The target was small ribosomal subunit protein bS6: MQQYETLFVLHPEVPEAHVREIIERAKKLLEGMGAQVGQVHEWGLRDLAYPIQKLRRGNYVVIEYAATGEAVRELERTLRIADEVLRYISVRAAEVTRKVRPSRRKPVRPAAVADAPATVE

The starting binder was an antibody Fv: VH: EVKLVESGGGLVQPGGSLRLACATSGFNFENRRMSWVRQPPGKALEWLGFIRANWKGGTTEYSASVKGRFTISRDNSQSSLYLQMNTLRAEDSATYYCARGGKWFYHYFAYWGQGTLVTVSA VL: DIVMTQSPSSLAVSAGEKVTMNCKSSQSLYFLGYQSNQLAWYQQKPGQSPKLLIYWASKRASGVPDRFTGSGSGTDFALTISSVQAEDLAVYYCKQDYFGSTFGGGTKLEIK

Structure prediction before any mutation:
């Protein structure tokens, strides 16, 4: 079990009810695989670091959770397949067995996610 | 109102080529995955492939039956979907439909065009 | 590739009767990411384009009458029409959307 944060960016035209549906499905997936879901941050519409065609904004969500690597891979597979997900990135927190790791003040910011590679497809 | 209108069907000889178009209106075309489906006369529906929205890379997926011979493309400025069919065979004779998914960007086909008939014969 | 098998290939019933037709996939269609079965049912009346009836195995599409019910999970699915009407004369197709898409061979429904 390792601590993870997954940030994903949704198309700005995705209705708010569907954004919540996507979040709940992600949480259910993780929990069904034995993950412990922590905070979910809905950052809302924000500028993309790099525009995608005519899109200059995206709807940002961050999920904090403790999970196996397998659970992270399944979440990322789901986000990759979803047409409404523009970008995603998962980062692993410092190892649980060490005390010297820097604490995170806030979730990963859009710049890293905005460069999502072609392989996201 | 969502509308999908196929065109470009007709008679073509084996080994020939044909380009189909699907004109769309009533939705933001560039935001949607689009699919092609065909139906030989008196036979079952057959999915051919799809093209993703540009923000997902504009990539395509094809059924094994047409991969390498057919190319799906889109022109977002014209809200139009295309199917380029090369090396046509008699078994490619069918009515060709374009289709779009349902609400919330789901992939089941909620909207269909009327179809355009392609006949491949000597 | 995922194979979709529909049965029966055709059937004929009287108006008002209950009809059940089946669809079987070569592998489970349950998608963990959506916690749903990626199976849809389409109706195609003579000379018309297909029309969506059921999505995610059991969800009725907008405007579809209550007499149409989808059921099943995993590899085994069914479409039930509780009281067949004359306008239900059609071929019914199931389609998987788990990996690419694949239609079944269809079930032709005739009204006596």
């Amino acid at each position: 079990m390792q601590q993870y944060e997954t940030l994903f960016v949704l198309h700005p035209e995705v209705p708010e009810a569907h954004v919540r549906e996507i979040i709940e499905r992600a949480k259910k997936l993780l929990e069904g695989m034995g993950a412990q879901v922590g905070q979910v941050h809905e950052w809302g519409l924000r500028d993309l670091a790099y525009p995608i065609q005519k899109l200059r904004r995206g709807n940002y969500v961050v999920i904090e959770y403790a999970a196996t690597g397998e659970a992270v891979r399944e979440l990322e597979r789901t986000l990759r397949i979803a047409d409404e997900v523009l970008r995603y990135i998962s980062v692993r927190a410092a190892e649980v067995t060490r005390k010297v790791r820097p604490s995170r003040r806030k979730p990963v910011r859009p710049a890293a996610v905005a460069d999502a590679p072609a392989t996201v497809e | 109102e969502v509308k999908l209108v196929e065109s470009g069907g007709g008679l073509v000889q084996p080994g020939g080529s044909l380009r189909l178009a699907c004109a769309t209106s009533g939705f933001n075309f560039e935001n949607r995955r689009m699919s092609w489906v065909r139906q030989p006369p008196g036979k079952a529906l057959e999915w051919l492939g799809f093209i993703r929205a540009n923000w997902k890379g504009g990539t395509t997926e094809y059924s094994a039956s047409v991969k390498g011979r057919f190319t799906i493309s889109r022109d977002n400025s014209q809200s139009s979907l295309y199917l380029q069919m090369n090396t046509l065979r008699a078994e490619d004779s069918a009515t060709y439909y374009c289709a779009r998914g349902g609400k919330w960007f789901y992939h089941y086909f909620a909207y269909w065009g009327q179809g355009t008939l392609v006949t491949v014969s000597a | 590739d995922i194979v979709m098998t529909q049965s029966p290939s055709s059937l004929a019933v009287s108006a008002g009767e209950k009809v059940t037709m089946n669809c079987k996939s070569s592998q489970s269609l349950y998608f963990l990411g959506y916690q749903s079965n990626q199976l849809a049912w389409y109706q195609q009346k003579p000379g018309q384009s297909p029309k969506l009836l059921i999505y995610w195995a059991s969800k009725r599409a907008s405007g579809v009458p209550d007499r149409f019910t989808g059921s099943g999970s995993g590899t085994d699915f069914a479409l039930t029409i509780s009281s067949v009407q004359a306008e239900d004369l059609a071929v019914y197709y199931c389609k998987q959307d788990y990996f690419g898409s694949t239609f079944g061979g269809g079930t032709k429904l005739e009204i006596k």

Every structure and outcome here was computed from models of the interface, and none was measured.

The first design made the substitution H:Asn54Glu in CDR-H2 (H: and L: mark the antibody's heavy and light chains, each numbered sequentially, and residues without a prefix are the target's). The asparagine had rested against Gln53. Predicted affinity increased, and this became the running best. The glutamate held no steady contact, but elsewhere H:Lys103 gained a salt bridge to Glu21 and H:Tyr106 a hydrogen bond to Arg25, so the benefit may have been indirect.

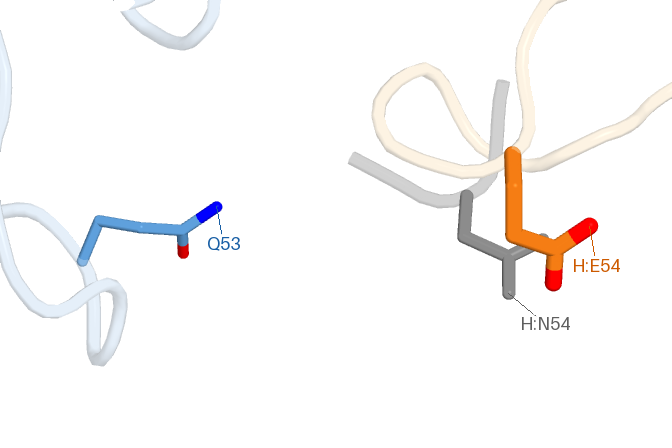
H:Asn54Glu beside Gln53, with the old side chain in gray, the new one in orange and the target in blue. In every panel, a dashed line is a polar contact in that particular model; only those that persist from model to model count as bonds in the text.

The next design paired H:Arg33Glu in CDR-H1 with L:Trp56Tyr in CDR-L2. The arginine had packed against Asp83 and formed a salt bridge with it, while the tryptophan had leaned on Arg25. The pair ranked far worse. No reliable binding arrangement emerged. Placing a negative charge opposite Asp83 was a likely cause, although neither substitution was tested alone.

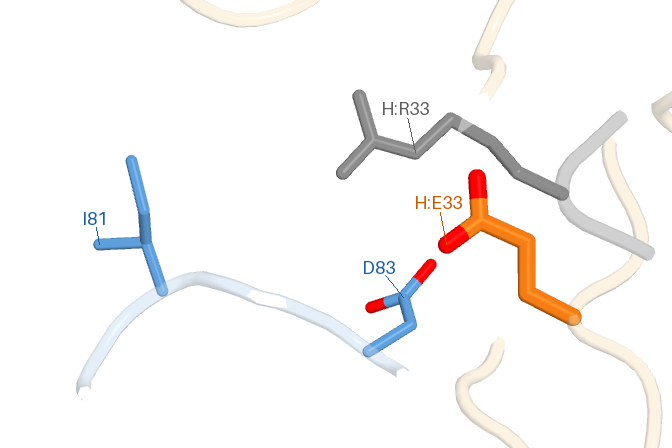
H:Arg33Glu with the target's Ile81 and Asp83.

Then came H:Lys56Arg in CDR-H2. The lysine had hydrogen-bonded to the backbone of Arg80, Ala82 and Val85 while lying against Asp83. This substitution was expected to reduce affinity. Arginine kept the bonds to Arg80 and Ala82 but lost the Val85 bond and the Asp83 packing. Lysine's compact ammonium group probably fitted this cluster of backbone carbonyls better than a broad, flat guanidinium of the same charge.

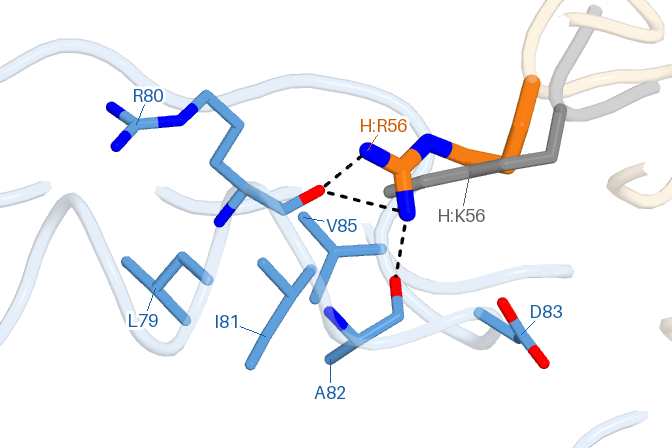
H:Lys56Arg with the target stretch from Leu79 to Asp83, and Val85.

In CDR-L1, L:Gly33Ala was combined with L:Tyr34Phe. The glycine had only grazed Arg25, Leu29 and Thr78, and the tyrosine had packed against Thr78, with its backbone hydrogen-bonded to Arg25. Predicted affinity decreased sharply. The antibody could not be placed on the target with confidence. The added methyl may have crowded the loop, or the lost hydroxyl may have mattered, but this design could not separate the two.

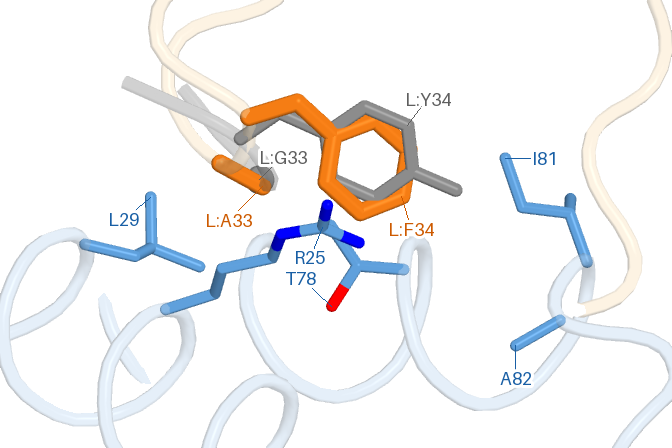
L:Gly33Ala and L:Tyr34Phe among Arg25, Leu29, Thr78, Ile81 and Ala82.

One position along, L:Gln35Asp replaced a glutamine that had hydrogen-bonded to the backbone of Arg25 and touched Lys28. The design ranked worse than the running best. Aspartate formed a salt bridge with Lys28 but gave up the backbone bond, and some CDR-H3 contacts disappeared too. An amide can donate a hydrogen bond to a carbonyl where a carboxylate cannot, and the new charge pair apparently did not repay that loss.

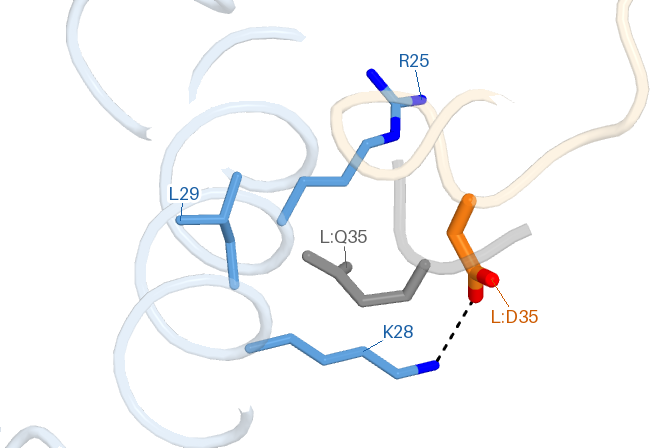
L:Gln35Asp with Arg25, Lys28 and Leu29.

L:Tyr34Ile changed only the tyrosine that lay on Thr78 and bonded through its backbone to Arg25. It was predicted to diminish binding greatly. The modelled complex was too uncertain for new contacts to be read. A shorter, branched side chain was plausibly a poor stand-in for the flat ring.

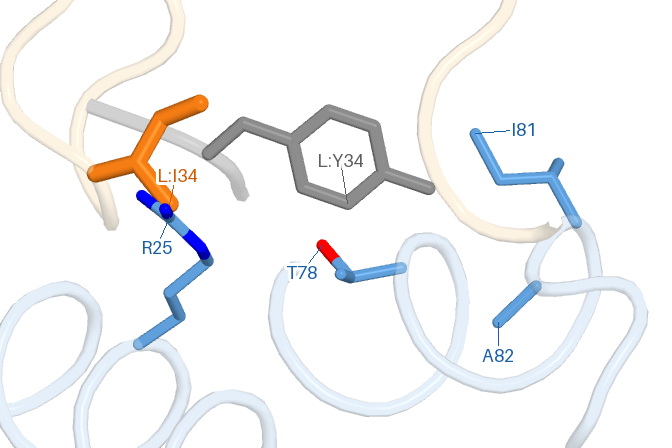
L:Tyr34Ile laid onto the earlier design's pose, with Arg25, Thr78, Ile81 and Ala82.

Back in CDR-H2, H:Trp55Tyr replaced a tryptophan that had touched His11, Asp83, Glu84, Val85 and Leu86. This was expected to enhance affinity, and it joined H:Asn54Glu in the running best. Tyrosine sat against His11, Leu55, Asp83 and Leu86 and hydrogen-bonded to the Asp83 backbone. Elsewhere, H:Glu30 gained a salt bridge to Lys54 and L:Tyr34 settled against Arg25. The smaller ring seemed to suit a site that offered both nonpolar surface and a polar backbone partner.

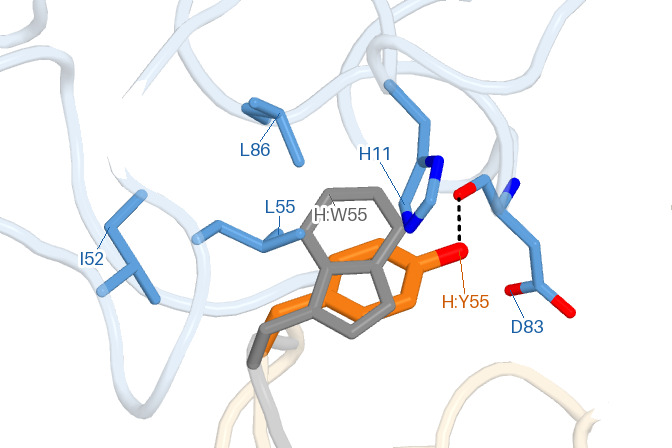
H:Trp55Tyr with His11, Ile52, Leu55, Asp83 and Leu86, the old binder laid onto the new pose.

The following design combined H:Tyr106Pro in CDR-H3 with L:Phe99Val in CDR-L3. The tyrosine had hydrogen-bonded to Glu21 and Arg25, and the phenylalanine had touched Thr119. Together they were predicted to boost binding, and both entered the running best.

Proline only brushed Asp83 and valine made no lasting contact, but the antibody shifted on the target. H:Lys103 gained a salt bridge to Glu13, H:Trp104 reached Asp83 and L:Phe31 reached Arg77, while H:Asn28 and H:Asn31 lost their hydrogen bonds. The gain probably came from this repositioning, perhaps helped by proline stiffening the loop, though neither substitution could be credited alone.

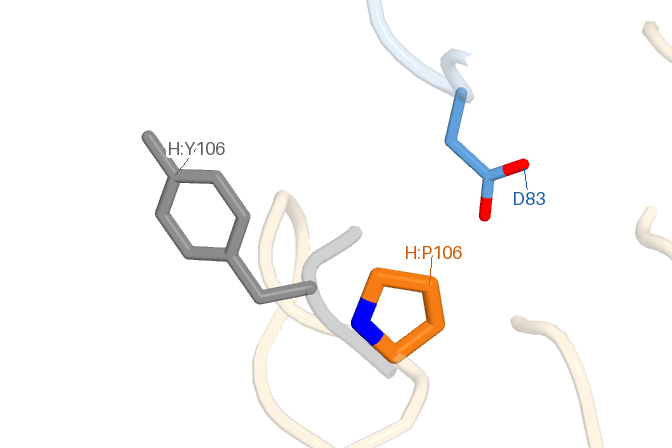
H:Tyr106Pro near Asp83, the old binder laid onto the new pose.

H:Tyr55Lys then exchanged the ring that lay among His11, Leu55, Asp83 and Leu86 for a flexible, charged chain. Predicted affinity fell steeply. No trustworthy complex was obtained. Although Asp83 offered an opposite charge, lysine presumably could not replace the ring's packing against the histidine and leucines.

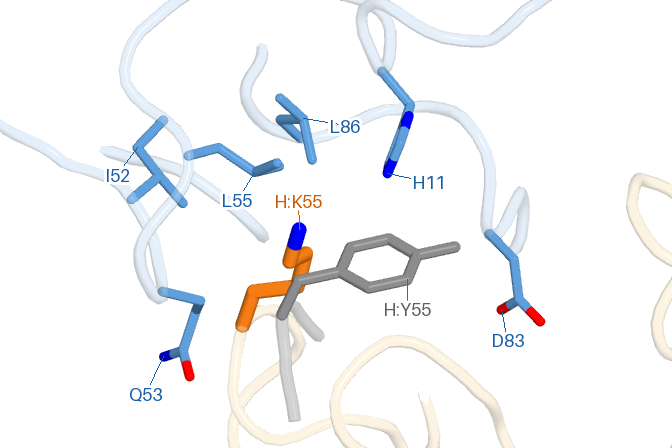
H:Tyr55Lys with His11, Ile52, Gln53, Leu55, Asp83 and Leu86.

On the light chain, L:Tyr34Asp replaced the tyrosine that by now rested on both Arg25 and Thr78. This design ranked far worse. Aspartate made a salt bridge with Arg25, but the ring's packing was gone, the binder moved, and H:Trp104 lost contact with His18. As with isoleucine, the result suggested that tyrosine's broad surface was hard to replace, even by a complementary charge.

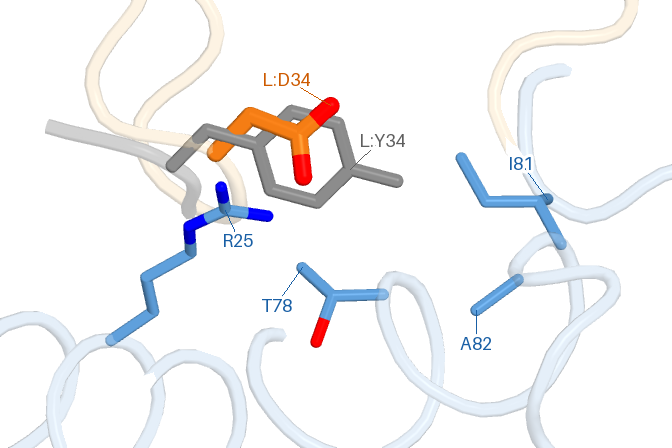
L:Tyr34Asp with Arg25, Thr78, Ile81 and Ala82.

In the same loop, L:Phe31Trp enlarged a ring that had packed against Arg77, Thr78 and Ile81. Predicted affinity decreased. Tryptophan kept those partners and added a hydrogen bond to Thr78, so the contacts did not explain the result. The pose did shift, which may have reflected a cost of accommodating the larger ring.

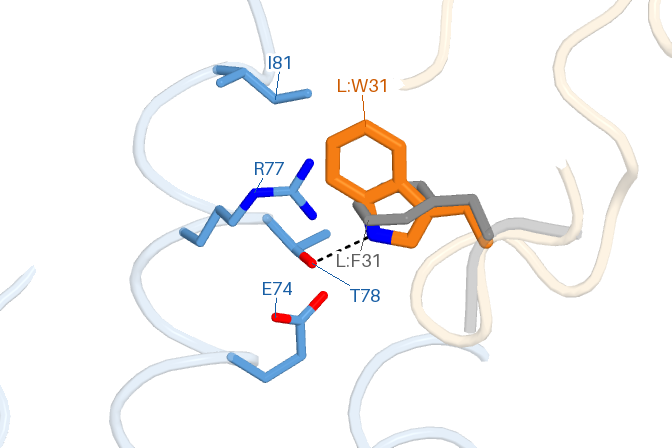
L:Phe31Trp with Glu74, Arg77, Thr78 and Ile81.

H:Tyr55Trp put the original residue back into the running best, where tyrosine had touched His11, Leu55, Asp83 and Leu86 and bonded to the Asp83 backbone. The reversal was expected to reduce affinity substantially. Tryptophan kept the hydrogen bond and most of the packing, but neither it nor H:Trp104 now packed against Asp83. Tyrosine had thus ranked better in two backgrounds, which pointed to overall fit rather than the hydrogen bond alone.

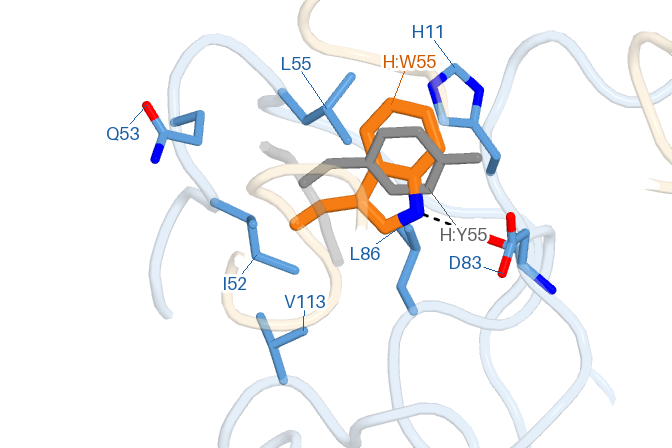
H:Tyr55Trp with His11, Ile52, Gln53, Leu55, Asp83, Leu86 and Val113.

In CDR-H3, H:Pro106Lys replaced the proline that had made only glancing contact with Asp83. The design ranked far below the running best. Lysine found no stable partner. H:Phe105 gained contacts with Glu84, but H:Lys103 and H:Trp104 both lost theirs with Glu13. Proline therefore seemed to matter by shaping the loop for its neighbours.

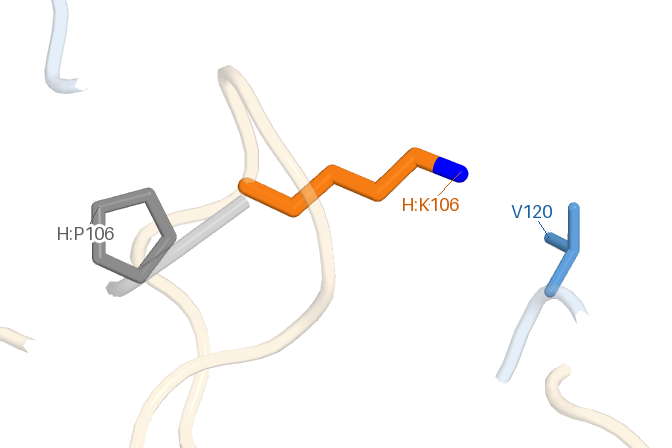
H:Pro106Lys with Val120, the old binder laid onto the new pose.

Another design joined H:Tyr55Ala to L:Leu32Val. The tyrosine had occupied the site lined by His11, Leu55, Asp83 and Leu86, and the CDR-L1 leucine had lain against Leu29 and Met33. The pair was predicted to diminish binding severely. The model settled on no convincing pose. Both substitutions trimmed nonpolar surface, and although the earlier sensitivity of H:Tyr55 made it a suspect, their separate costs remained unknown.

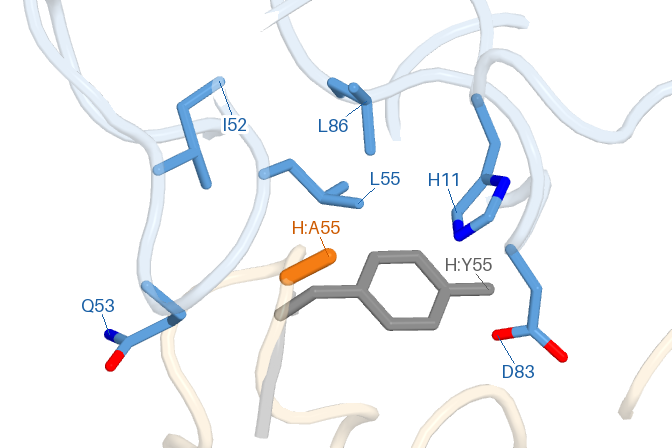
H:Tyr55Ala with His11, Ile52, Gln53, Leu55, Asp83 and Leu86.

The best design overall carried H:Asn54Glu, H:Trp55Tyr, H:Tyr106Pro and L:Phe99Val. It ranked far better than the start, and its predicted interface was moderately confident.

Its sequence was: VH: EVKLVESGGGLVQPGGSLRLACATSGFNFENRRMSWVRQPPGKALEWLGFIRAEYKGGTTEYSASVKGRFTISRDNSQSSLYLQMNTLRAEDSATYYCARGGKWFPHYFAYWGQGTLVTVSA VL: DIVMTQSPSSLAVSAGEKVTMNCKSSQSLYFLGYQSNQLAWYQQKPGQSPKLLIYWASKRASGVPDRFTGSGSGTDFALTISSVQAEDLAVYYCKQDYVGSTFGGGTKLEIK

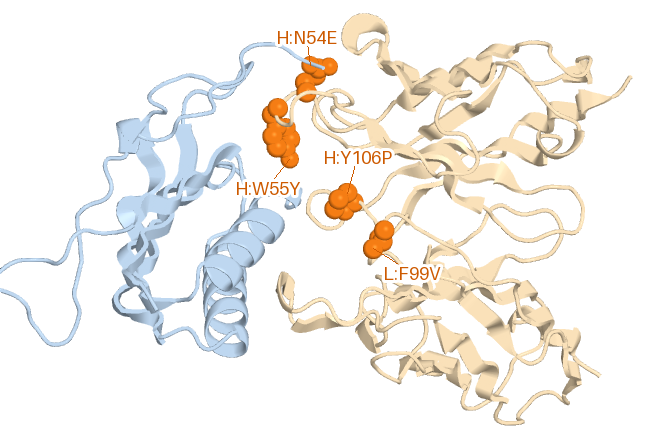
The whole final complex, with the target in pale blue, the binder in pale orange and the side chains that differ from the start as orange spheres.

Taken together, the predictions favored a binder that surrounded Asp83. H:Arg33 supplied a positive charge, H:Lys56 bonded to the nearby backbone, and H:Tyr55 provided a modestly sized ring that could also hydrogen-bond. H:Trp104 spread across His11, Glu13, Val14, His18, Asp83 and Glu84, from a loop in which H:Pro106 was preferred to lysine. Around them, H:Glu30 paired with Lys54, H:Lys103 paired with Glu13, and H:Glu54 ended up against Gln53.

On the light chain, the predictions favored leaving CDR-L1 intact, with the rings of L:Phe31 and L:Tyr34 against Thr78, nonpolar L:Leu32 against Leu29 and Met33, and the amide of L:Gln35 at the Arg25 backbone. They argued against enlarging side chains that already fitted, and against trading ring packing or a backbone hydrogen bond for a new salt bridge.